Engineer: A lone proline sits among the glutamates and small hydrophobic residues of a helical site on our target, a group 1 truncated hemoglobin from Halobacteria.

The target sequence is MSEQTLYDRLGGHDGIRAVVDDFYDRLVADEEIGPFFEGSDMELLRRTQTDFLCEAAGGPETYDAAPIREAHLHVPFTPEHIQQAVELLEESLDAFDVPEEDAQKVVNAVAAYEADLLADPDDTE

The starting nanobody is QLQLVESGGGLVQAGGSMRLSCAASRNLRYGERGWHRQAPGKQRELVAKILLKDTDYADSVKGRFTISRDNTKNTVYLQMNSLKVEDTAVYYCAAERYAGILDYWGQGTQVTVSS

Predicted complex (target, then binder):
């Protein structure tokens, strides 16, 4: 019953952070997407997404969206920009030679992260 | 933008076989791929889908149709055997990306099964 978690296969926190950093470097460098991040706290964005992915992958880290929501750092992309961002994420996963099954799990986790950021906890009324 | 292009449709006699192809214009290794069909006057229905190595089929085609994919060509296939007149429809390939947030559809290809 002892199996490596996705967290372990990706290299733990440091491995996951490296992928997130590569992904965010690509996002910031993109001509259409990059401007959305001007003036943003990029370290907070990278750290928070890393914590989410670590937790989702079975690691010990815990995710806290409050600083991102309080600072209004999430950006609702258009469908065209979402497609481009997903392609950049897939390029990062390919650059780290992430196996296809694991890459699919990371893509699913990033989608869940964005969905959670867009869900306003005060909208439960 | 990503485009899905179907090919391989046409006219076939009942009991015959046909293979449909769906090529993606860009890398599409992640996410679910599938085939749907729409007969005249009917709603579009799922025929087959594939995610990684897991497949699923509509009851009406189980044992007769096989979905497969070739990642080196970004292409998904639908092998259709023992075709029936009831299989006559426009067949559409579909792909989802980003946990279903992005959906892509082809233009459709006509399959006509004659008795």

What is the effect of changing binder Tyr30 to Arg and Tyr98 to His?

Analyst: Predicted binding suffers. Every structure and outcome here is computed, coming from a model's assessment of the interface rather than from measurement. Neither the start nor this CDR1 and CDR3 mutant docks reliably, so contacts offer no explanation. The start remains our reference, the best design so far, on which each mutant is built.

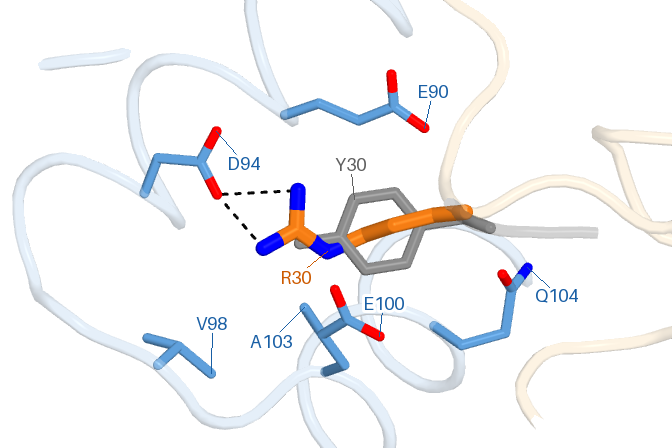
Tyr30 to Arg, with the old side chain gray, the new one orange, and target residues including Glu90, Asp94 and Glu100 blue. Dashes in these pictures mark polar contacts in a single prediction; the text follows the consensus of the predictions, so the two can differ.

Engineer: True or false: Ile101 to Trp would favor binding.

Analyst: True, as modelled. A defined pose appears, with this CDR3 tryptophan against target Ile82, Glu114, Ala115 and Leu118. Its broad ring probably covers that largely nonpolar patch better than isoleucine. This becomes the reference.

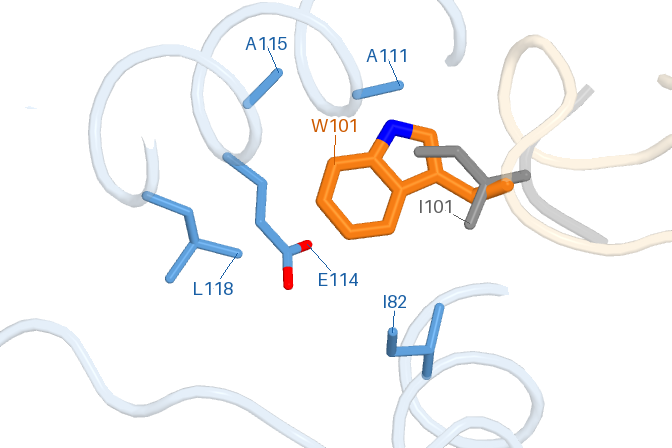
Ile101 to Trp, beside target Ile82, Glu114, Ala115 and Leu118.

Engineer: Do Tyr30 to Phe and Trp101 to Leu sacrifice binding strength?

Analyst: Yes, predicted strength falls, and the pose becomes uncertain. Phenylalanine lacks the hydroxyl for Tyr30's hydrogen bond to target Asp94, and leucine offers less surface than tryptophan. Either could be responsible.

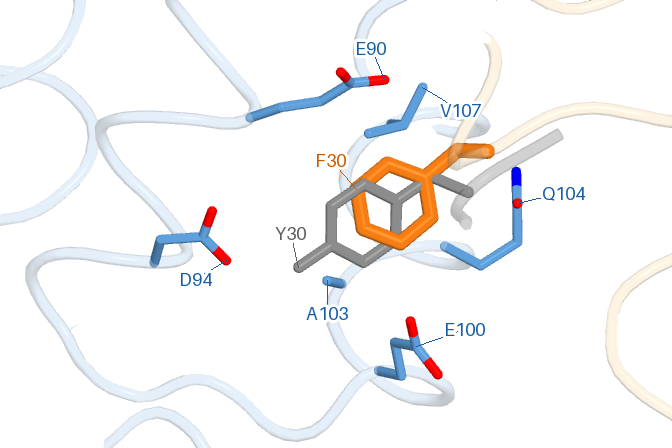
Tyr30 to Phe, near target Glu90, Asp94 and Glu100.

Engineer: How do Gly31 to Phe and Arg97 to Leu affect binding?

Analyst: Predicted binding improves greatly, and both are kept. In CDR1, Gly31 only grazes target Gln104, whereas Phe31 rests on target Gln83. In CDR3, position 97 trades contact with target Val86 and salt bridges to Glu87 and Glu90 for packing on Ala111.

Binder Asn27 gains hydrogen bonds to target Gln83 and Glu90, while binder Tyr30 reaches target Val107 and loses its Asp94 bond. Framework links to target Glu100 also go. Better nonpolar packing may outweigh those losses, though neither change is isolated.

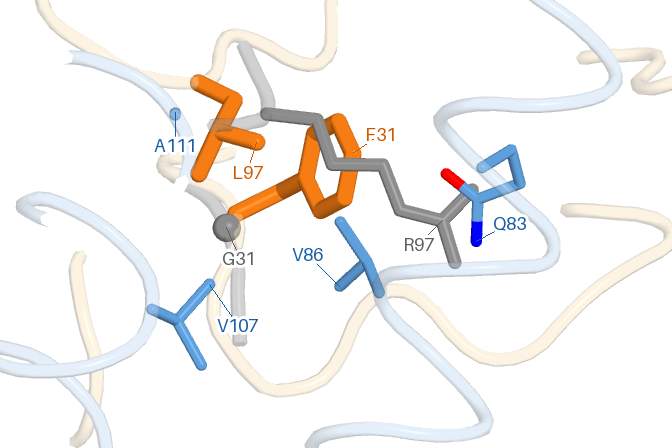
Arg97 to Leu and Gly31 to Phe near target Gln83 and Ala111, with the old binder laid onto the new pose.

Engineer: Is it true that Trp101 to Arg would favor binding?

Analyst: No, it is predicted to weaken it. Arginine keeps target Ala115 and forms a salt bridge with Asp116, but leaves Ile82, Ala111, Glu114 and Leu118. Even on this acidic target, a charge pair apparently cannot replace that packing.

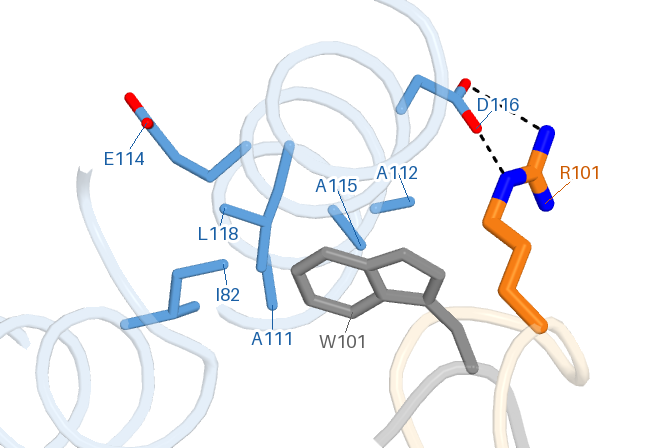
Trp101 to Arg, with target Ile82, Ala115 and Asp116.

Engineer: Do Trp101 to Ile and Leu102 to Phe cost binding strength?

Analyst: Yes, a great deal in the prediction. Ile101 meets only target Ala115 and Asp116, while binder position 102 moves from target Pro79 and Ile82 to Ala115. CDR3 seems to slide off its hydrophobic footing.

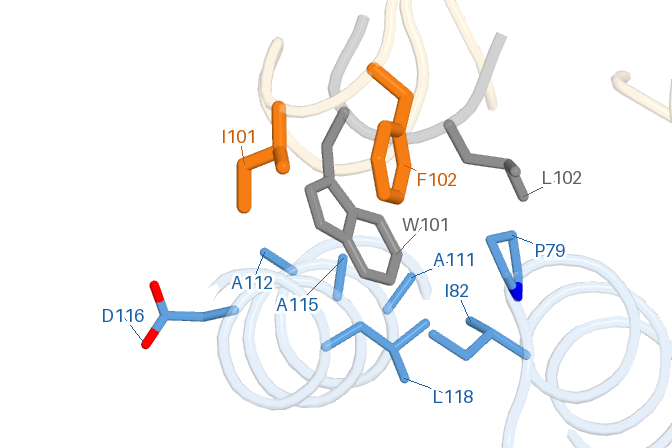
Trp101 to Ile and Leu102 to Phe, near target Pro79, Ile82 and Ala115.

Engineer: Characterise the effect of Arg26 to Gly with Arg29 to Ala.

Analyst: Modelled binding suffers badly, leaving no dependable pose. In the reference, these CDR1 arginines form salt bridges with target Glu87 and Glu100 respectively, and Arg26 hydrogen-bonds to target Gln84. Removing both probably spoils the loop's charge complementarity.

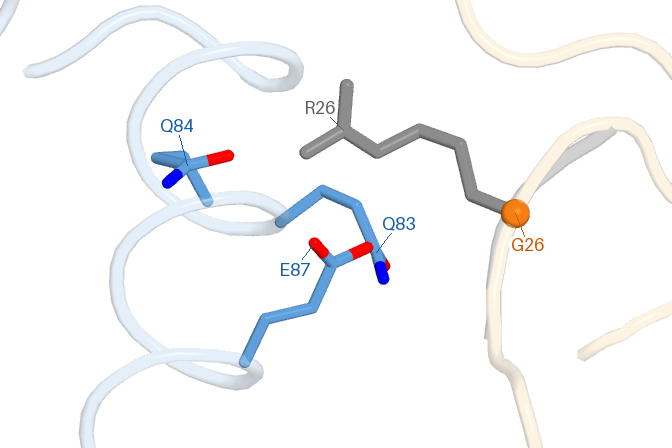
Arg26 to Gly, overlaid on the earlier pose beside target Gln83, Gln84 and Glu87.

Engineer: True or false: Tyr30 to Phe with Trp101 to Ile would favor binding.

Analyst: False; computed binding is far weaker, and placement is uncertain. The reference's Tyr30 lies against target Glu90, Glu100, Ala103, Gln104 and Val107, and its Trp101 covers the patch around target Ala115, so separate anchors may be disturbed together.

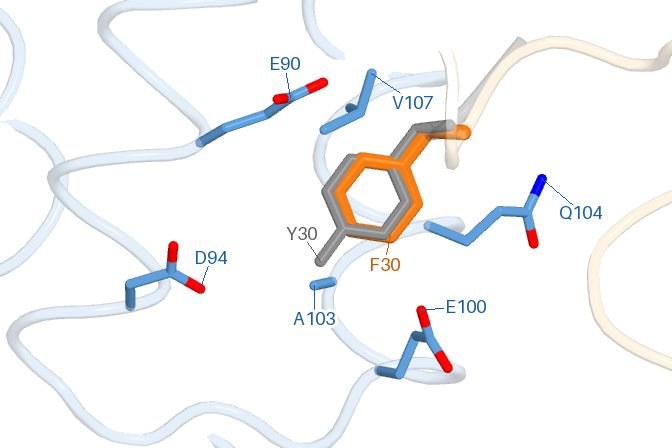
Tyr30 to Phe, among target Glu90, Ala103, Gln104 and Val107.

Engineer: Do Asn27 to Gly and Leu97 to Val sacrifice strength?

Analyst: Yes, predicted strength drops sharply, with no clear pose. Glycine cannot make Asn27's side-chain hydrogen bond to target Glu90 and may loosen CDR1. The shorter valine might not reach target Ala111 as leucine does.

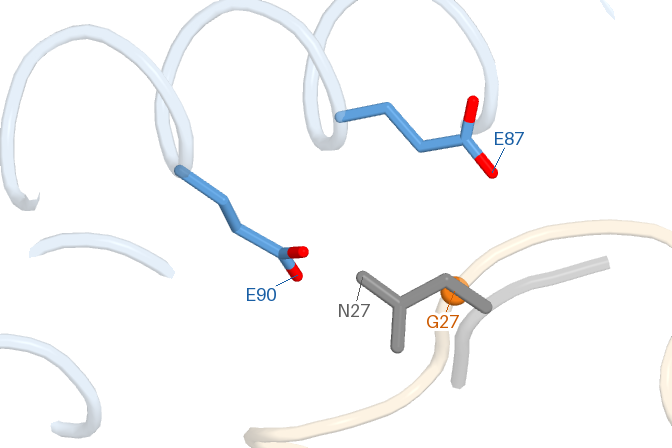
Asn27 to Gly, near target Glu87 and Glu90.

Engineer: What do Leu52 to Lys and Trp101 to Ile do to binding?

Analyst: It is expected to suffer greatly. In CDR2, Leu52 lies against target Glu100, Glu101 and Gln104, where lysine looks plausible, yet the mutant has no reliable pose. Lysine may be blameless, since every mutant restoring binder Ile101 fares much worse.

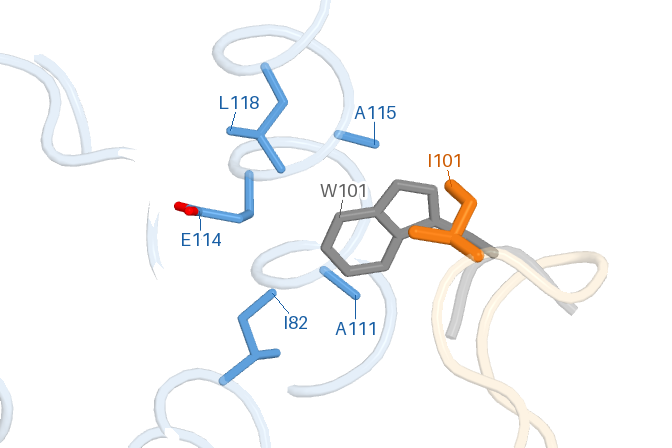
Trp101 to Ile, overlaid on the earlier pose beside target Ile82, Ala115 and Leu118.

Engineer: True or false: Arg33 to Trp with Trp101 to Leu would favor binding.

Analyst: True, by prediction, and this becomes the reference. Leu101 keeps target Ile82, Ala111, Glu114 and Ala115, giving up Leu118. Binder Leu102 and Tyr104 gain contacts with target Gln83 as binder Phe31 eases away.

Neither residue at CDR1 position 33 touches the target steadily, so any contribution there is probably indirect. Leu101 loses earlier alongside Phe30, which suggests that its surroundings matter.

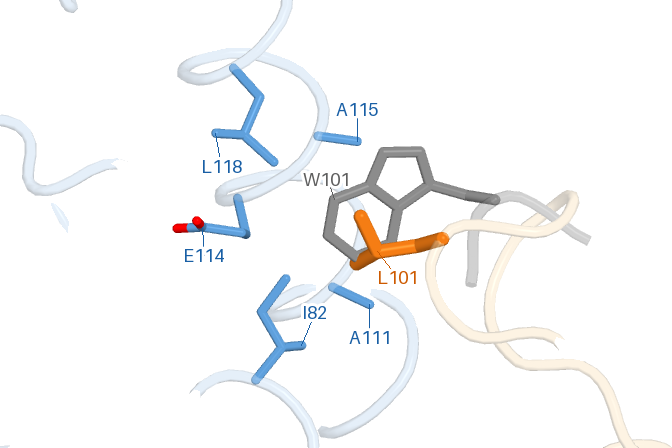
Trp101 to Leu, beside target Ile82, Ala111, Glu114 and Ala115.

Engineer: Is strength sacrificed by Phe31 to Met and Leu102 to Gln?

Analyst: Yes, the modelled loss is large, and the pose is unresolved. Phe31 only brushes target Gln83 and Val86, while Leu102 sits against target Pro79, Ile82 and Gln83. Polar glutamine may suit that spot poorly, though methionine could contribute.

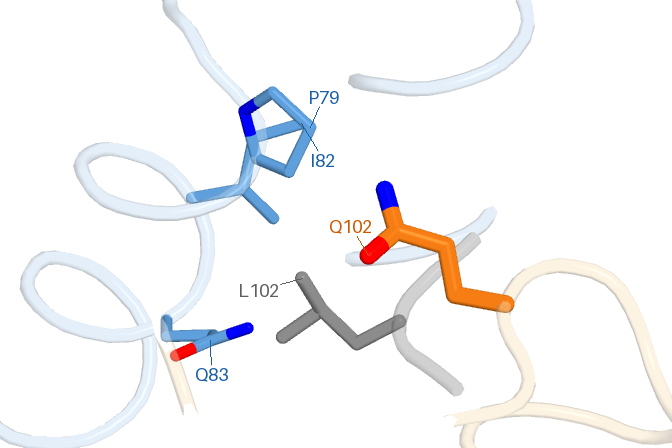
Leu102 to Gln, beside target Pro79, Ile82 and Gln83.

Engineer: What is the effect of Arg29 to Tyr with Leu102 to Val?

Analyst: Predicted binding falls steeply, without a trustworthy pose. Tyrosine cannot replace Arg29's salt bridge, now with target Asp94, and valine may be too short for the surface around target Pro79.

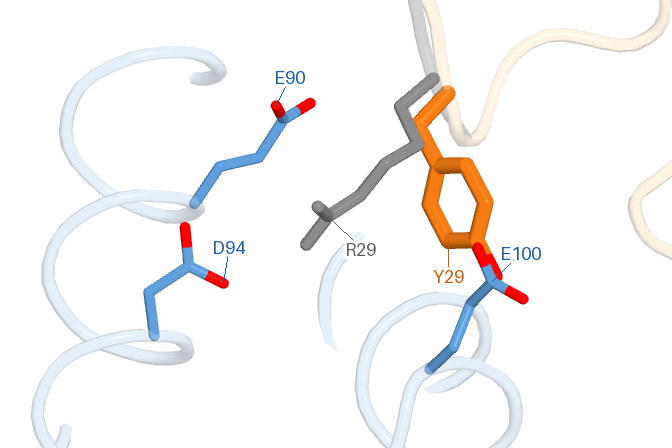
Arg29 to Tyr, overlaid on the earlier pose near target Glu90, Asp94 and Glu100.

Engineer: Would Asn27 to His and Phe31 to Trp favor binding?

Analyst: No, they are predicted to disfavor it strongly. His27 retains hydrogen bonds to target Gln83 and Glu90, and Trp31 stays peripheral, so local contacts explain little. The cost may lie in CDR3, where Leu101 loses target Ile82, and binder Leu102 and Tyr104 lose target Gln83.

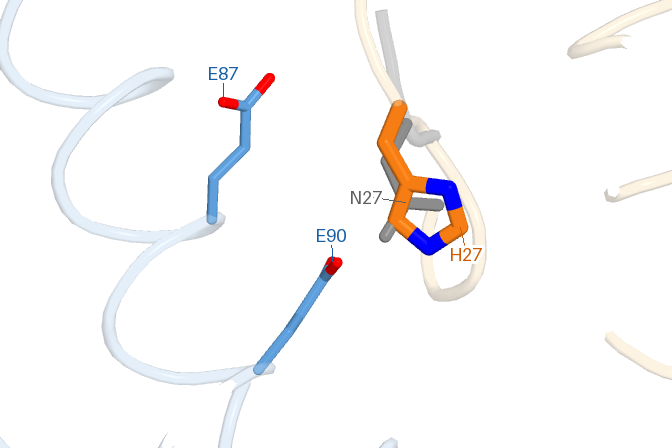
Asn27 to His, near target Glu87 and Glu90.

Engineer: Do Phe31 to Gly and Ala99 to Ser give up strength?

Analyst: Yes, heavily, as computed. Ser99 adds a hydrogen bond to target Asn108 where alanine has no steady contact, but binder Leu97 and Tyr98 shift from target Ala111 and Ala112 toward Gln83 and Val86. Gly31 makes no lasting contact; perhaps the phenyl ring, despite its light touch, helps position CDR3.

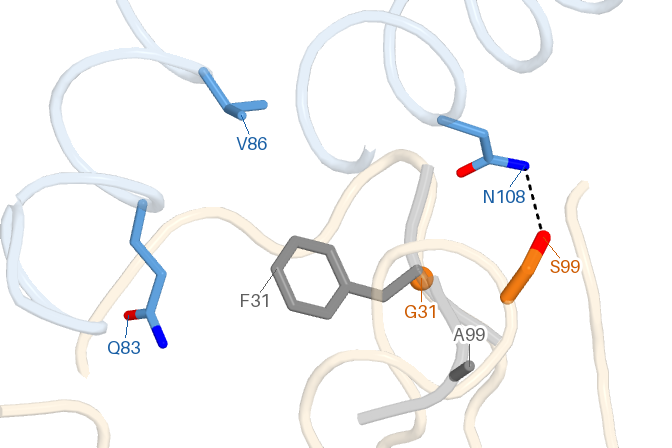
Phe31 to Gly and Ala99 to Ser, with target Gln83, Val86 and Asn108.

Engineer: How does binding respond to Phe31 to Asn and Tyr104 to Asn?

Analyst: It suffers greatly in the prediction, and no convincing pose remains. Both rings go, and asparagine is probably too short to reproduce Tyr104's packing and hydrogen bond with target Gln83.

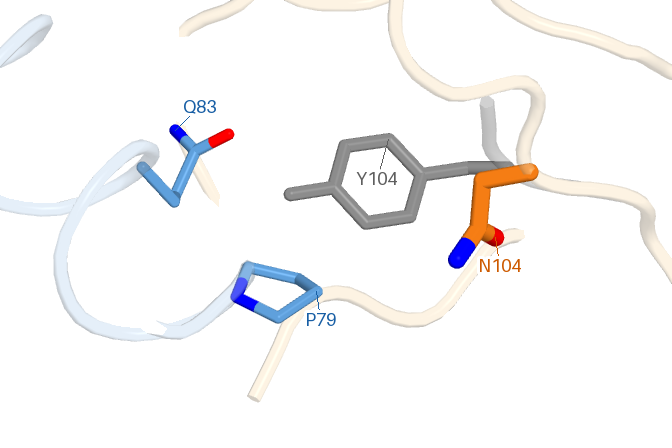
Tyr104 to Asn, overlaid on the earlier pose near target Pro79 and Gln83.

Engineer: True or false: Leu97 to Ser with Ala99 to Ser would favor binding.

Analyst: False; expected binding is far weaker, and docking is uncertain. Ala99 has no steady target partner, so losing Leu97's nonpolar contact with target Ala111 is a plausible cause, although Ser99 also appears in another losing mutant.

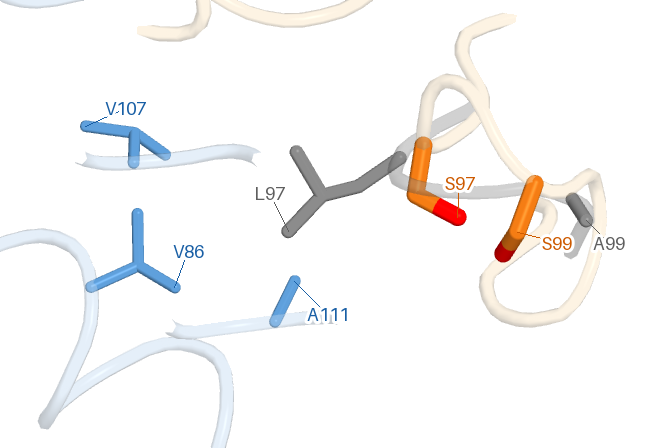
Leu97 to Ser and Ala99 to Ser, overlaid on the earlier pose near target Val86, Val107 and Ala111.

Engineer: Which design comes out best?

Analyst: The one carrying Gly31 to Phe, Arg33 to Trp, Arg97 to Leu and Ile101 to Leu. It is predicted to bind far better than the start, with moderate confidence in its interface.

Its sequence is QLQLVESGGGLVQAGGSMRLSCAASRNLRYFEWGWHRQAPGKQRELVAKILLKDTDYADSVKGRFTISRDNTKNTVYLQMNSLKVEDTAVYYCAAELYAGLLDYWGQGTQVTVSS

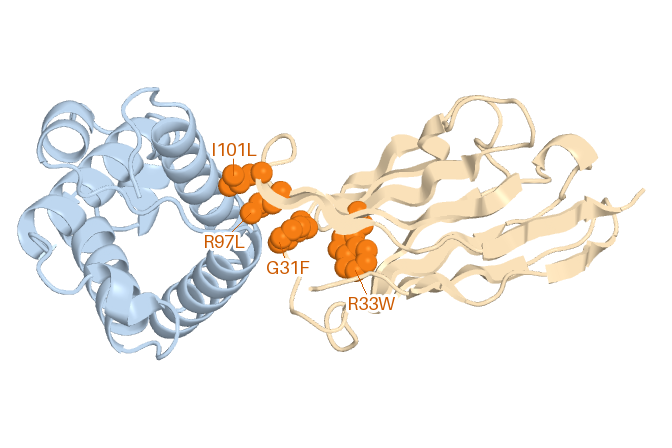
The final complex, with the target pale blue, the binder pale orange, and side chains differing from the start as orange spheres.

Engineer: What does this target want from a binder?

Analyst: The predictions favor a nonpolar CDR3, with Leu97, Tyr98, Leu101 and Leu102 covering target Pro79, Ile82, Ala111 and Ala115, and binder Tyr104 bonding to target Gln83. Tryptophan also serves at binder position 101.

In CDR1, they favor Arg26 and Arg29 facing target carboxylates, Asn27 for hydrogen bonds, Tyr30 for packing, and Phe31, possibly as loop support. CDR2's Leu52 adds packing near target Gln104.

They disfavor arginine or isoleucine at binder position 101, removing the interface arginines of CDR1, and shorter or polar replacements for Leu97 and Leu102. Only position 101 is changed alone, so the other preferences are inferences from paired changes.